Minibinder variants against the CAI-1 autoinducer sensor kinase/phosphatase CqsS

The surface that the binder covered on CqsS, a CAI-1 autoinducer sensor kinase/phosphatase from Bacteroidota, spanned two helical segments and their neighboring loops. It mixed hydrophobic side chains with polar ones, many of them acidic. The 65-residue minibinder met it mainly through two helices of its own. All structures and binding effects described here were predicted by computation, and none was measured at the bench.

Target sequence, possibly a single domain of the protein: MENKRILIFDDDRHVLEIFTIVLEDMGHIVEQCQTSHDVLEKVERFQPDLILMDNWIPDIGGVAATQILKSNPQYRDIPVILVSANSDIEDLAATAKADGFLSKPFDLDSLEGIVNETFQDKIK

Starting binder: NPIPPPNTFAGRRYRRRLIRRLIALTRDKLALIAAEIARIGPGNMSISLKQDLFFYSAILADTEQ

Structure prediction before any mutation:
Amino acid sequence: MENKRILIFDDDRHVLEIFTIVLEDMGHIVEQCQTSHDVLEKVERFQPDLILMDNWIPDIGGVAATQILKSNPQYRDIPVILVSANSDIEDLAATAKADGFLSKPFDLDSLEGIVNETFQDKIK
Amino acid sequence: NPIPPPNTFAGRRYRRRLIRRLIALTRDKLALIAAEIARIGPGNMSISLKQDLFFYSAILADTEQ
Repeated sequence: MENKRILIFDDDRHVLEIFTIVLEDMGHIVEQCQTSHDVLEKVERFQPDLILMDNWIPDIGGVAATQILKSNPQYRDIPVILVSANSDIEDLAATAKADGFLSKPFDLDSLEGIVNETFQDKIK
Repeated sequence: NPIPPPNTFAGRRYRRRLIRRLIALTRDKLALIAAEIARIGPGNMSISLKQDLFFYSAILADTEQ
């Protein structure tokens, strides 16, 4: 297992804990964030290799938070996966310039799969 | 505590505990959703509450296999 750093933005405590359990079992280091107004500060402090961004995260929201990261040359290469139950998630991810998306409902194998695929693509 | 290798007795016990933790968290959320539905009536569910019900039900079904 690789010790990658994953930052999760979601205001649902159960999502944060469930995702943390799965990702830590894969061998990753996880930090949880419940708000999005300080996205650059959180990213600078934690230095993530991957960001899981809930679309409905409070304050500026997942699309705007992702746009801020992608407009910053220092952070734009960090993969961002947008997470949402919204039927327009693919269009939202394109608008945000996210690196991928995960549409709810998804099983935990899909979470593991997109994380593994993202790290494989980054290594290429 | 390091995660024990998966093909050992300790690794299989660890995985069972991990799955039980996931089930417990998911059931806790579903119980909160059920309590809210009971308070507001099922005809008054917001889109967000319906999506949560669907999502956590799917997670529970996955983890109970």

In the starting model, the binder's first helix lay along the target helix carrying His14, Ile18, Ile21 and Asp25. Its second helix reached the target loops around Asp12, Ala85 and Lys104 to Asp107. Each variant was built on the running best and compared with it.

The variant S48R outperformed the starting design in silico. Ser48, on the binder's second helix, had made no steady contact with the target, whereas Arg48 formed a salt bridge with target Asp11 and lay against target Trp56. Arginine's length and positive charge probably suited a spot where an acid sat beside an aromatic ring. The mutation was carried forward.

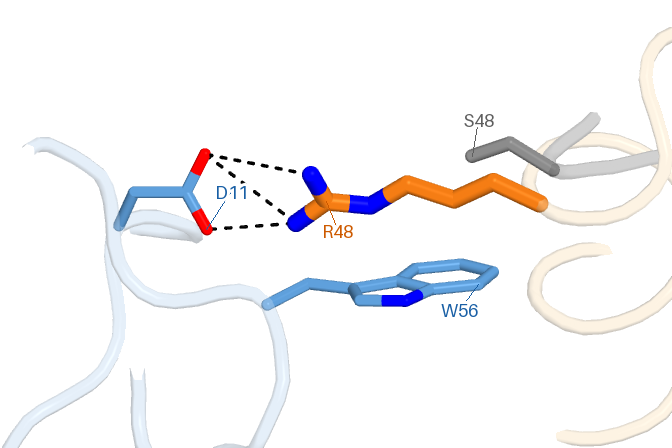
S48R beside target Asp11 and Trp56, with the old side chain in gray, the new one in orange and the target residues in blue. The close-ups each come from a single predicted structure, whose polar contacts are dashed; a bond that most other predictions lack is treated as absent in the text.

F55L, also on the second helix, was predicted to be damaging. Binder Phe55 had rested against target Phe19, Lys104, Pro105 and Phe106, and leucine retained only Lys104 and Phe106. The smaller side chain apparently covered this patch less well than a broad ring, so Phe55 stayed.

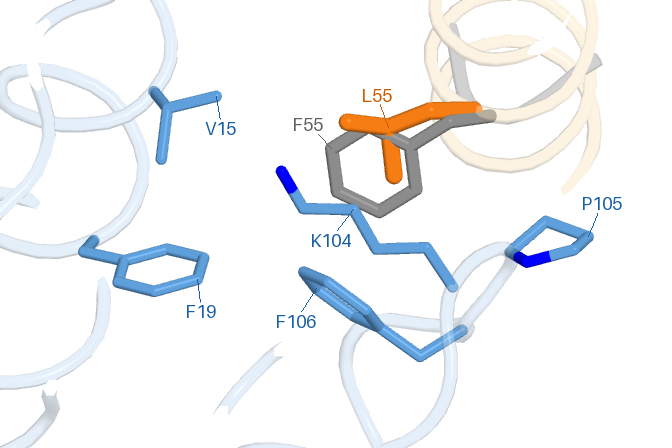
F55L with target Val15, Phe19, Lys104, Pro105 and Phe106.

On the first helix, D28Y underperformed the running best in silico by a wide margin. Binder Asp28 had formed a hydrogen bond with target His14. The tyrosine variant could not be placed on the target with confidence, leaving its contacts unknown. Loss of the hydrogen bond or the added bulk could have been responsible, and the mutation was dropped.

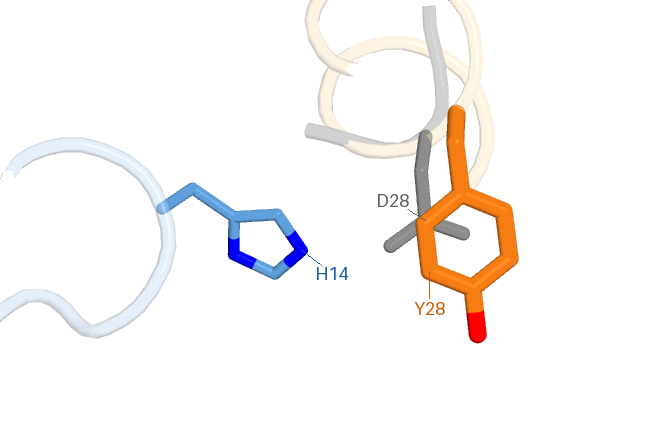
D28Y next to target His14.

The neighboring mutation K29L was predicted to be severely damaging. Binder Lys29 had made a salt bridge with target Asp12 while leaning against target His14, and with leucine no reliable binding arrangement emerged. Leucine could offer a hydrocarbon surface but no charge, which suggested that the pairing with the acid mattered. Lys29 was retained.

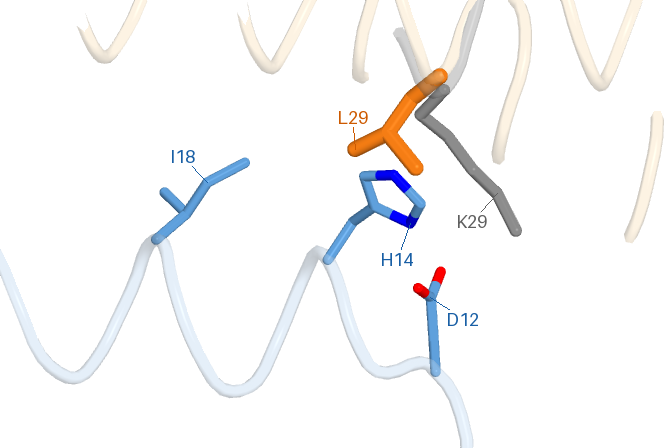
K29L laid onto the earlier design's pose, with target Asp12, His14 and Ile18.

F55W was predicted to be tolerated, performing about as well as the running best. Tryptophan preserved the contacts of binder Phe55, reached target Val15 and added a hydrogen bond to the backbone of target Phe106. These additions brought no evident advantage, for reasons the contacts did not reveal. Either aromatic ring seemed adequate, and phenylalanine remained.

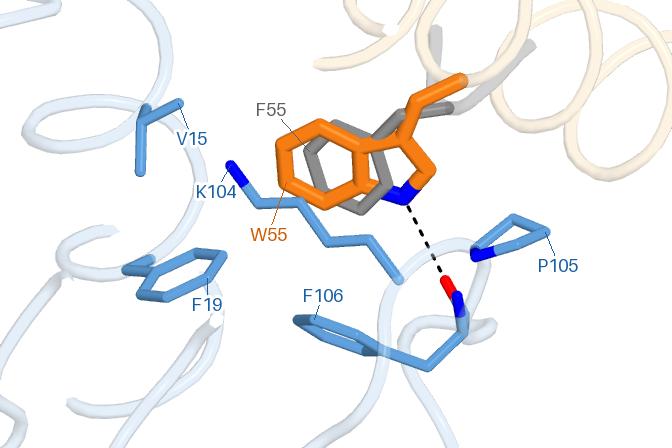
F55W among target Val15, Phe19, Lys104, Pro105 and Phe106.

At the same position, F55M underperformed in silico and was set aside. Methionine still met target Lys104 and Pro105 but lost Phe19 and Phe106. Elsewhere, a close approach between the like charges of binder Asp62 and target Asp107 disappeared, without rescuing the variant. Together with the leucine and tryptophan results, this pointed to a preference for an aromatic side chain large enough to span from the target loop to target Phe19.

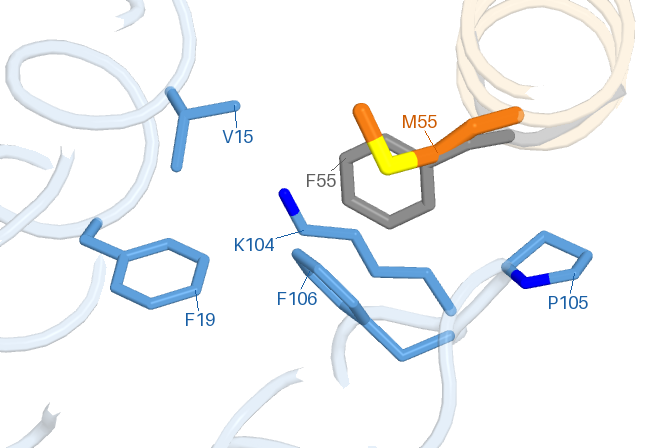
F55M with target Val15, Phe19, Lys104, Pro105 and Phe106.

I47L, on the second helix, made no appreciable difference in silico. Binder Ile47 had only grazed target Trp56, and leucine settled more fully against that ring. The closer packing apparently contributed little, so the running best was unchanged.

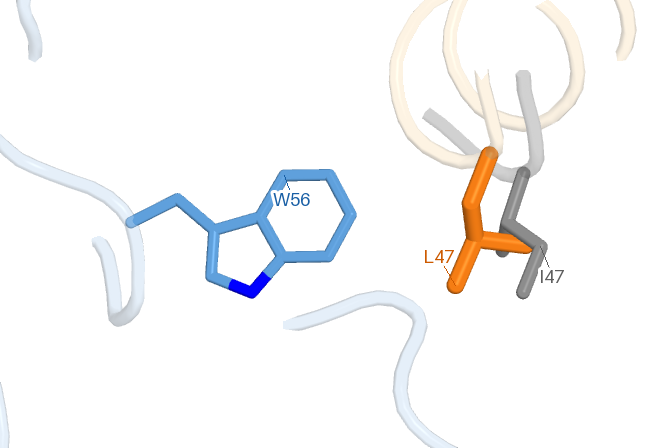
I47L beside target Trp56.

The first-helix pair L18V and L22M was predicted to be damaging. Binder Val18 kept the contacts that leucine had made with target Ile21 and Asp25. Binder Met22 stayed against target Ile21 and Val22 but exchanged target Ile18 for Leu108. Meanwhile, binder Arg15 came to rest on target Asp25 and binder Ile3 left it. A poorer fit along the hydrophobic face of the target helix was plausible, but the cost could not be assigned to either mutation alone. Neither was kept.

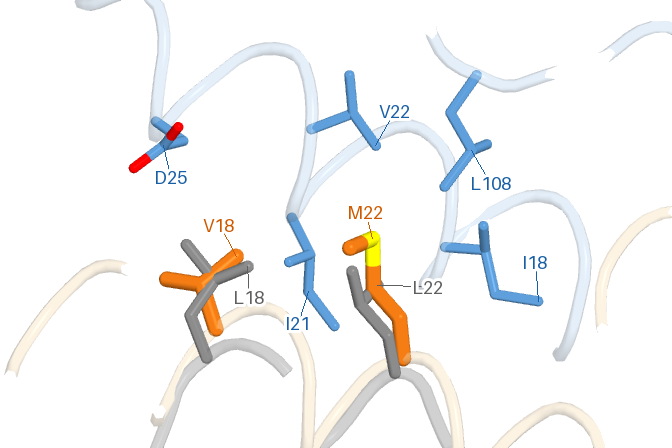
L18V and L22M with target Ile18, Ile21, Val22, Asp25 and Leu108.

Combining Y56A and D62E on the second helix gave a variant that greatly underperformed in silico. Binder Tyr56 had hydrogen-bonded to target Asp12 and the backbone of target Val15, with its ring against target His14 and Ile18. Binder Asp62 had touched target Asp107 and lain close to the negative charges of both that residue and target Asp109. No dependable model of the new complex was obtained. Removing the tyrosine's ring and hydroxyl seemed a likelier cause than lengthening an acid, although the two changes were not separated. Both were discarded.

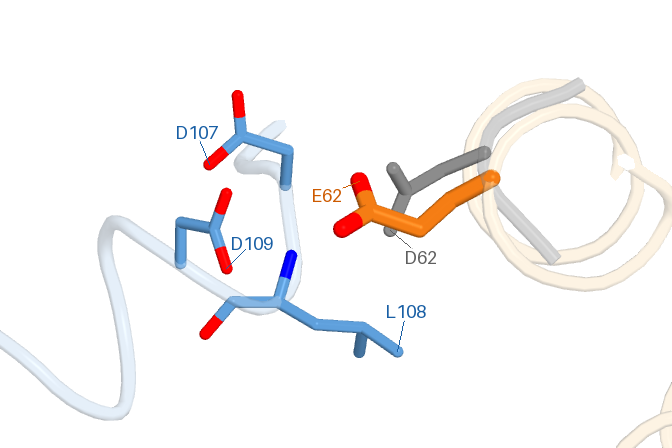
D62E near target Asp107, Leu108 and Asp109.

L32F, on the first helix, underperformed in silico. Binder Leu32 had made only glancing contact with target His14, and phenylalanine found no steady partner on the target. So small a change in contacts did not readily explain the result. Leucine stayed.

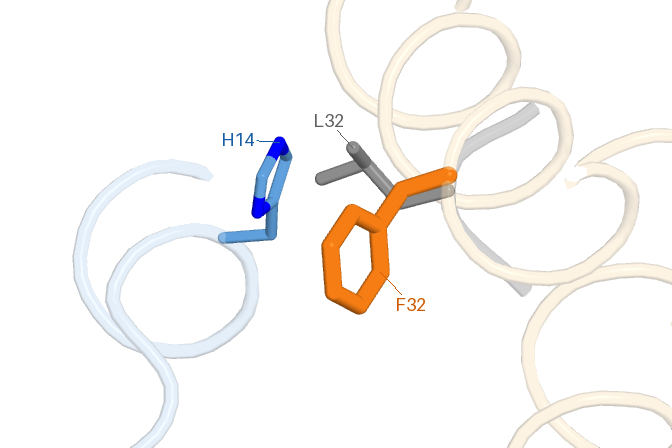
L32F with target His14.

The variant I47V was predicted to be tolerated, with no clear gain or loss. Like the binder's original isoleucine, valine merely brushed target Trp56. The similar results for isoleucine, leucine and valine suggested a peripheral position that was indifferent to the exact aliphatic shape. Ile47 was left in place.

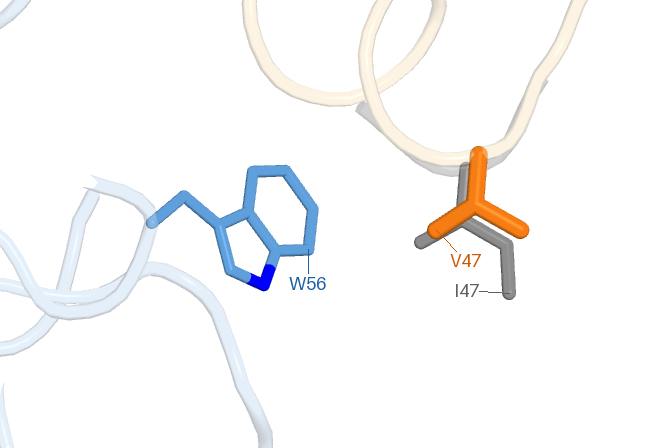
I47V beside target Trp56.

With I59F on the second helix, the binder outperformed the running best in silico by a large margin. Binder Ile59 had contacted target Leu108, whereas Phe59 lay against target Ile18, Phe106 and Asp107. The larger ring probably filled the space between the target helix and the adjacent loop more completely. The binder's first helix gained contacts too: Arg15 formed a salt bridge with target Glu112, Leu22 reached target Leu108, and Leu25 met target His14. Some of the benefit may therefore have come from better seating of the whole binder. I59F joined S48R in the running best.

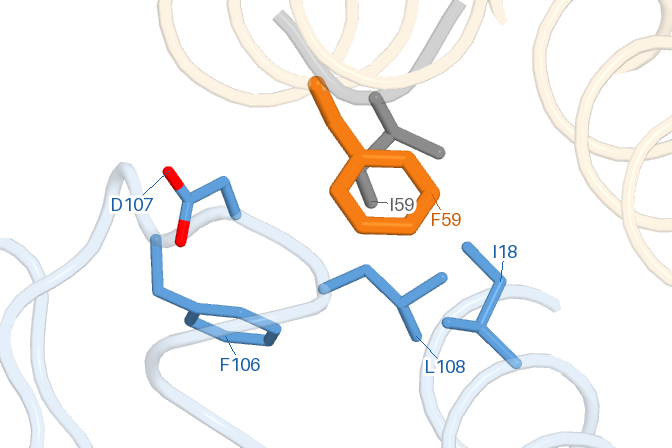
I59F with target Ile18, Phe106, Asp107 and Leu108.

Y56R together with F59L was predicted to be highly damaging. In the running best, binder Tyr56 had hydrogen-bonded to target Asp12 and the target Val15 backbone while resting on target His14, and binder Phe59 had bridged target Ile18 and the Phe106 loop. The variant's position on the target was too uncertain for new contacts to be assigned. Losing both rings probably disrupted central packing, even though arginine could in principle pair with an acid. The share due to each mutation was unresolved, and neither was carried forward.

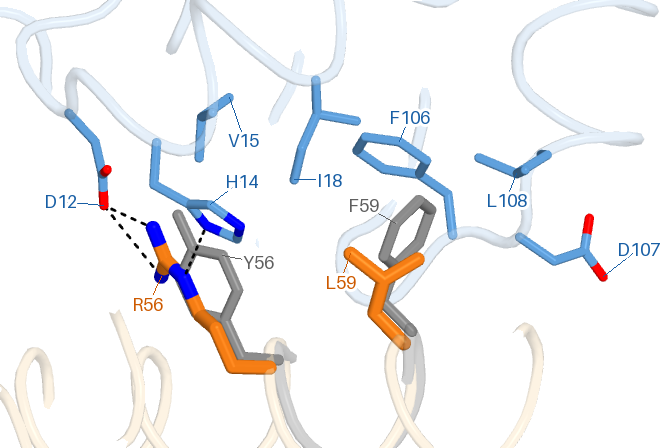
Y56R and F59L with target Asp12, His14, Val15, Ile18, Phe106, Asp107 and Leu108.

F54I, on the second helix, came out roughly level with the running best in silico. Binder Phe54 had leaned on target Pro105, while isoleucine made no lasting target contact. This ring thus appeared dispensable, unlike that of its neighbor Phe55. The mutation was not adopted.

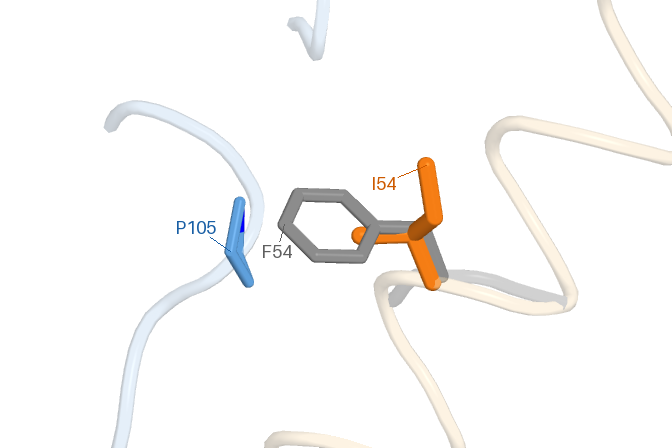
F54I near target Pro105.

On the first helix, Y14Q was predicted to be advantageous. Binder Tyr14 had scarcely reached target Asp25, but glutamine both lay against that residue and hydrogen-bonded to it. Its flexible side chain probably presented a hydrogen-bond donor to the acid more easily than the rigid ring had. Y14Q was added to the running best.

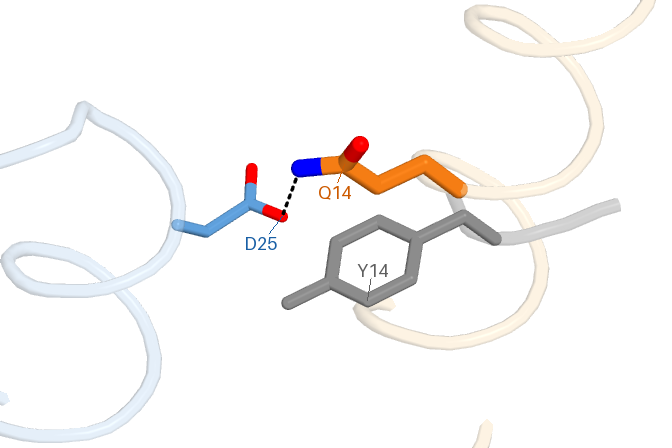
Y14Q beside target Asp25.

L22P heavily underperformed in silico. Binder Leu22 had nestled among target Ile18, Ile21, Val22 and Leu108, and the proline variant yielded no trustworthy placement. Having no backbone amide hydrogen, proline may have distorted the first helix as well as removing much of this hydrophobic packing. Leu22 was retained.

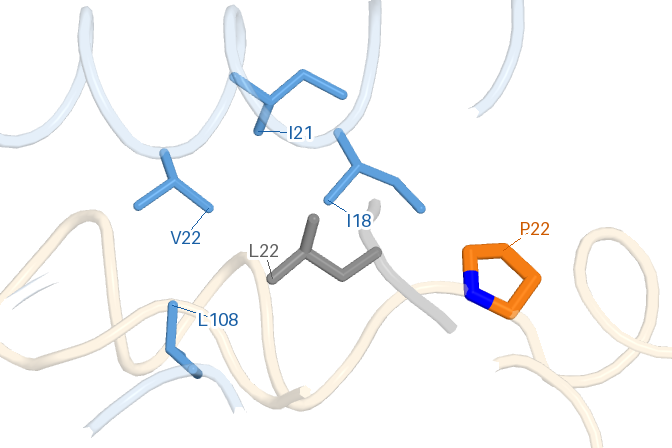
L22P laid onto the earlier design's pose, with target Ile18, Ile21, Val22 and Leu108.

A variant carrying L25V on the first helix and F54T on the second outperformed the running best in silico. Binder Val25 kept leucine's contacts with target His14, Glu17 and Ile18, while binder Thr54 only skimmed target Pro105, where phenylalanine had packed. These contacts did not explain the improvement, and neither mutation could be credited alone. Both were carried forward.

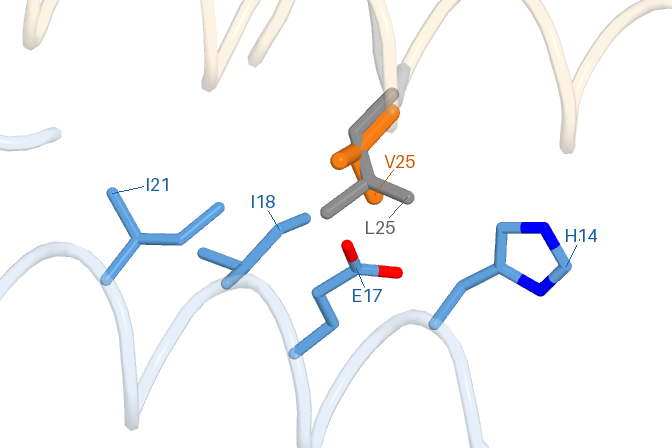
L25V with target His14, Glu17, Ile18 and Ile21.

The best design overall combined Y14Q, L25V, S48R, F54T and I59F. It far outperformed the starting binder in silico, and its interface was predicted with confidence.

Final binder: NPIPPPNTFAGRRQRRRLIRRLIAVTRDKLALIAAEIARIGPGNMSIRLKQDLTFYSAFLADTEQ

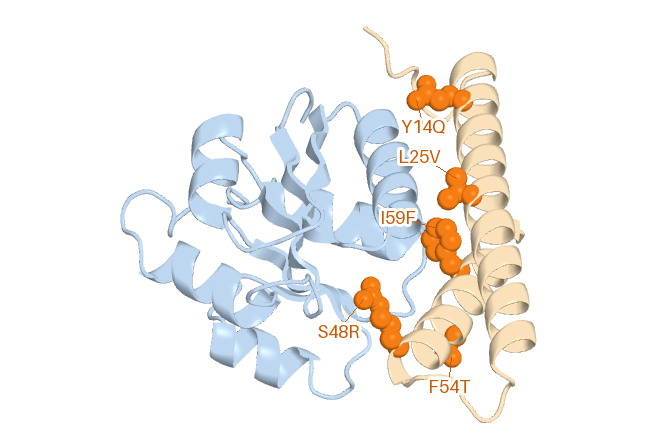
The whole final complex, with the target in pale blue, the binder in pale orange and the side chains that differ from the start as orange spheres.

Taken together, the predictions favored an aromatic and aliphatic center for a binder against this surface. On the binder's second helix, that meant phenylalanine at position 59 between target Ile18 and Phe106, and phenylalanine or tryptophan at position 55 across target Phe19 and the Lys104 to Phe106 loop. Binder Tyr56 supplied both packing and hydrogen bonds, although it was changed only alongside other mutations. On the first helix, leucines at positions 18 and 22 and valine at position 25 covered the hydrophobic face of the target helix.

Around that center, the predictions favored matched polar partners: binder Arg48 for target Asp11 and Trp56, binder Lys29 for target Asp12, binder Asp28 for target His14, and binder Gln14 for target Asp25. Binder Arg15 also paired with target Asp109 and Glu112 in the final model, but was never varied. Binder positions 47 and 54 were more permissive. The changes to avoid in the binder, by these predictions, were leucine or methionine at 55, tyrosine in place of the acid at 28, leucine in place of the positive charge at 29, phenylalanine at 32, proline within the helix at 22, the L18V and L22M pair, and the paired mutations that removed Tyr56.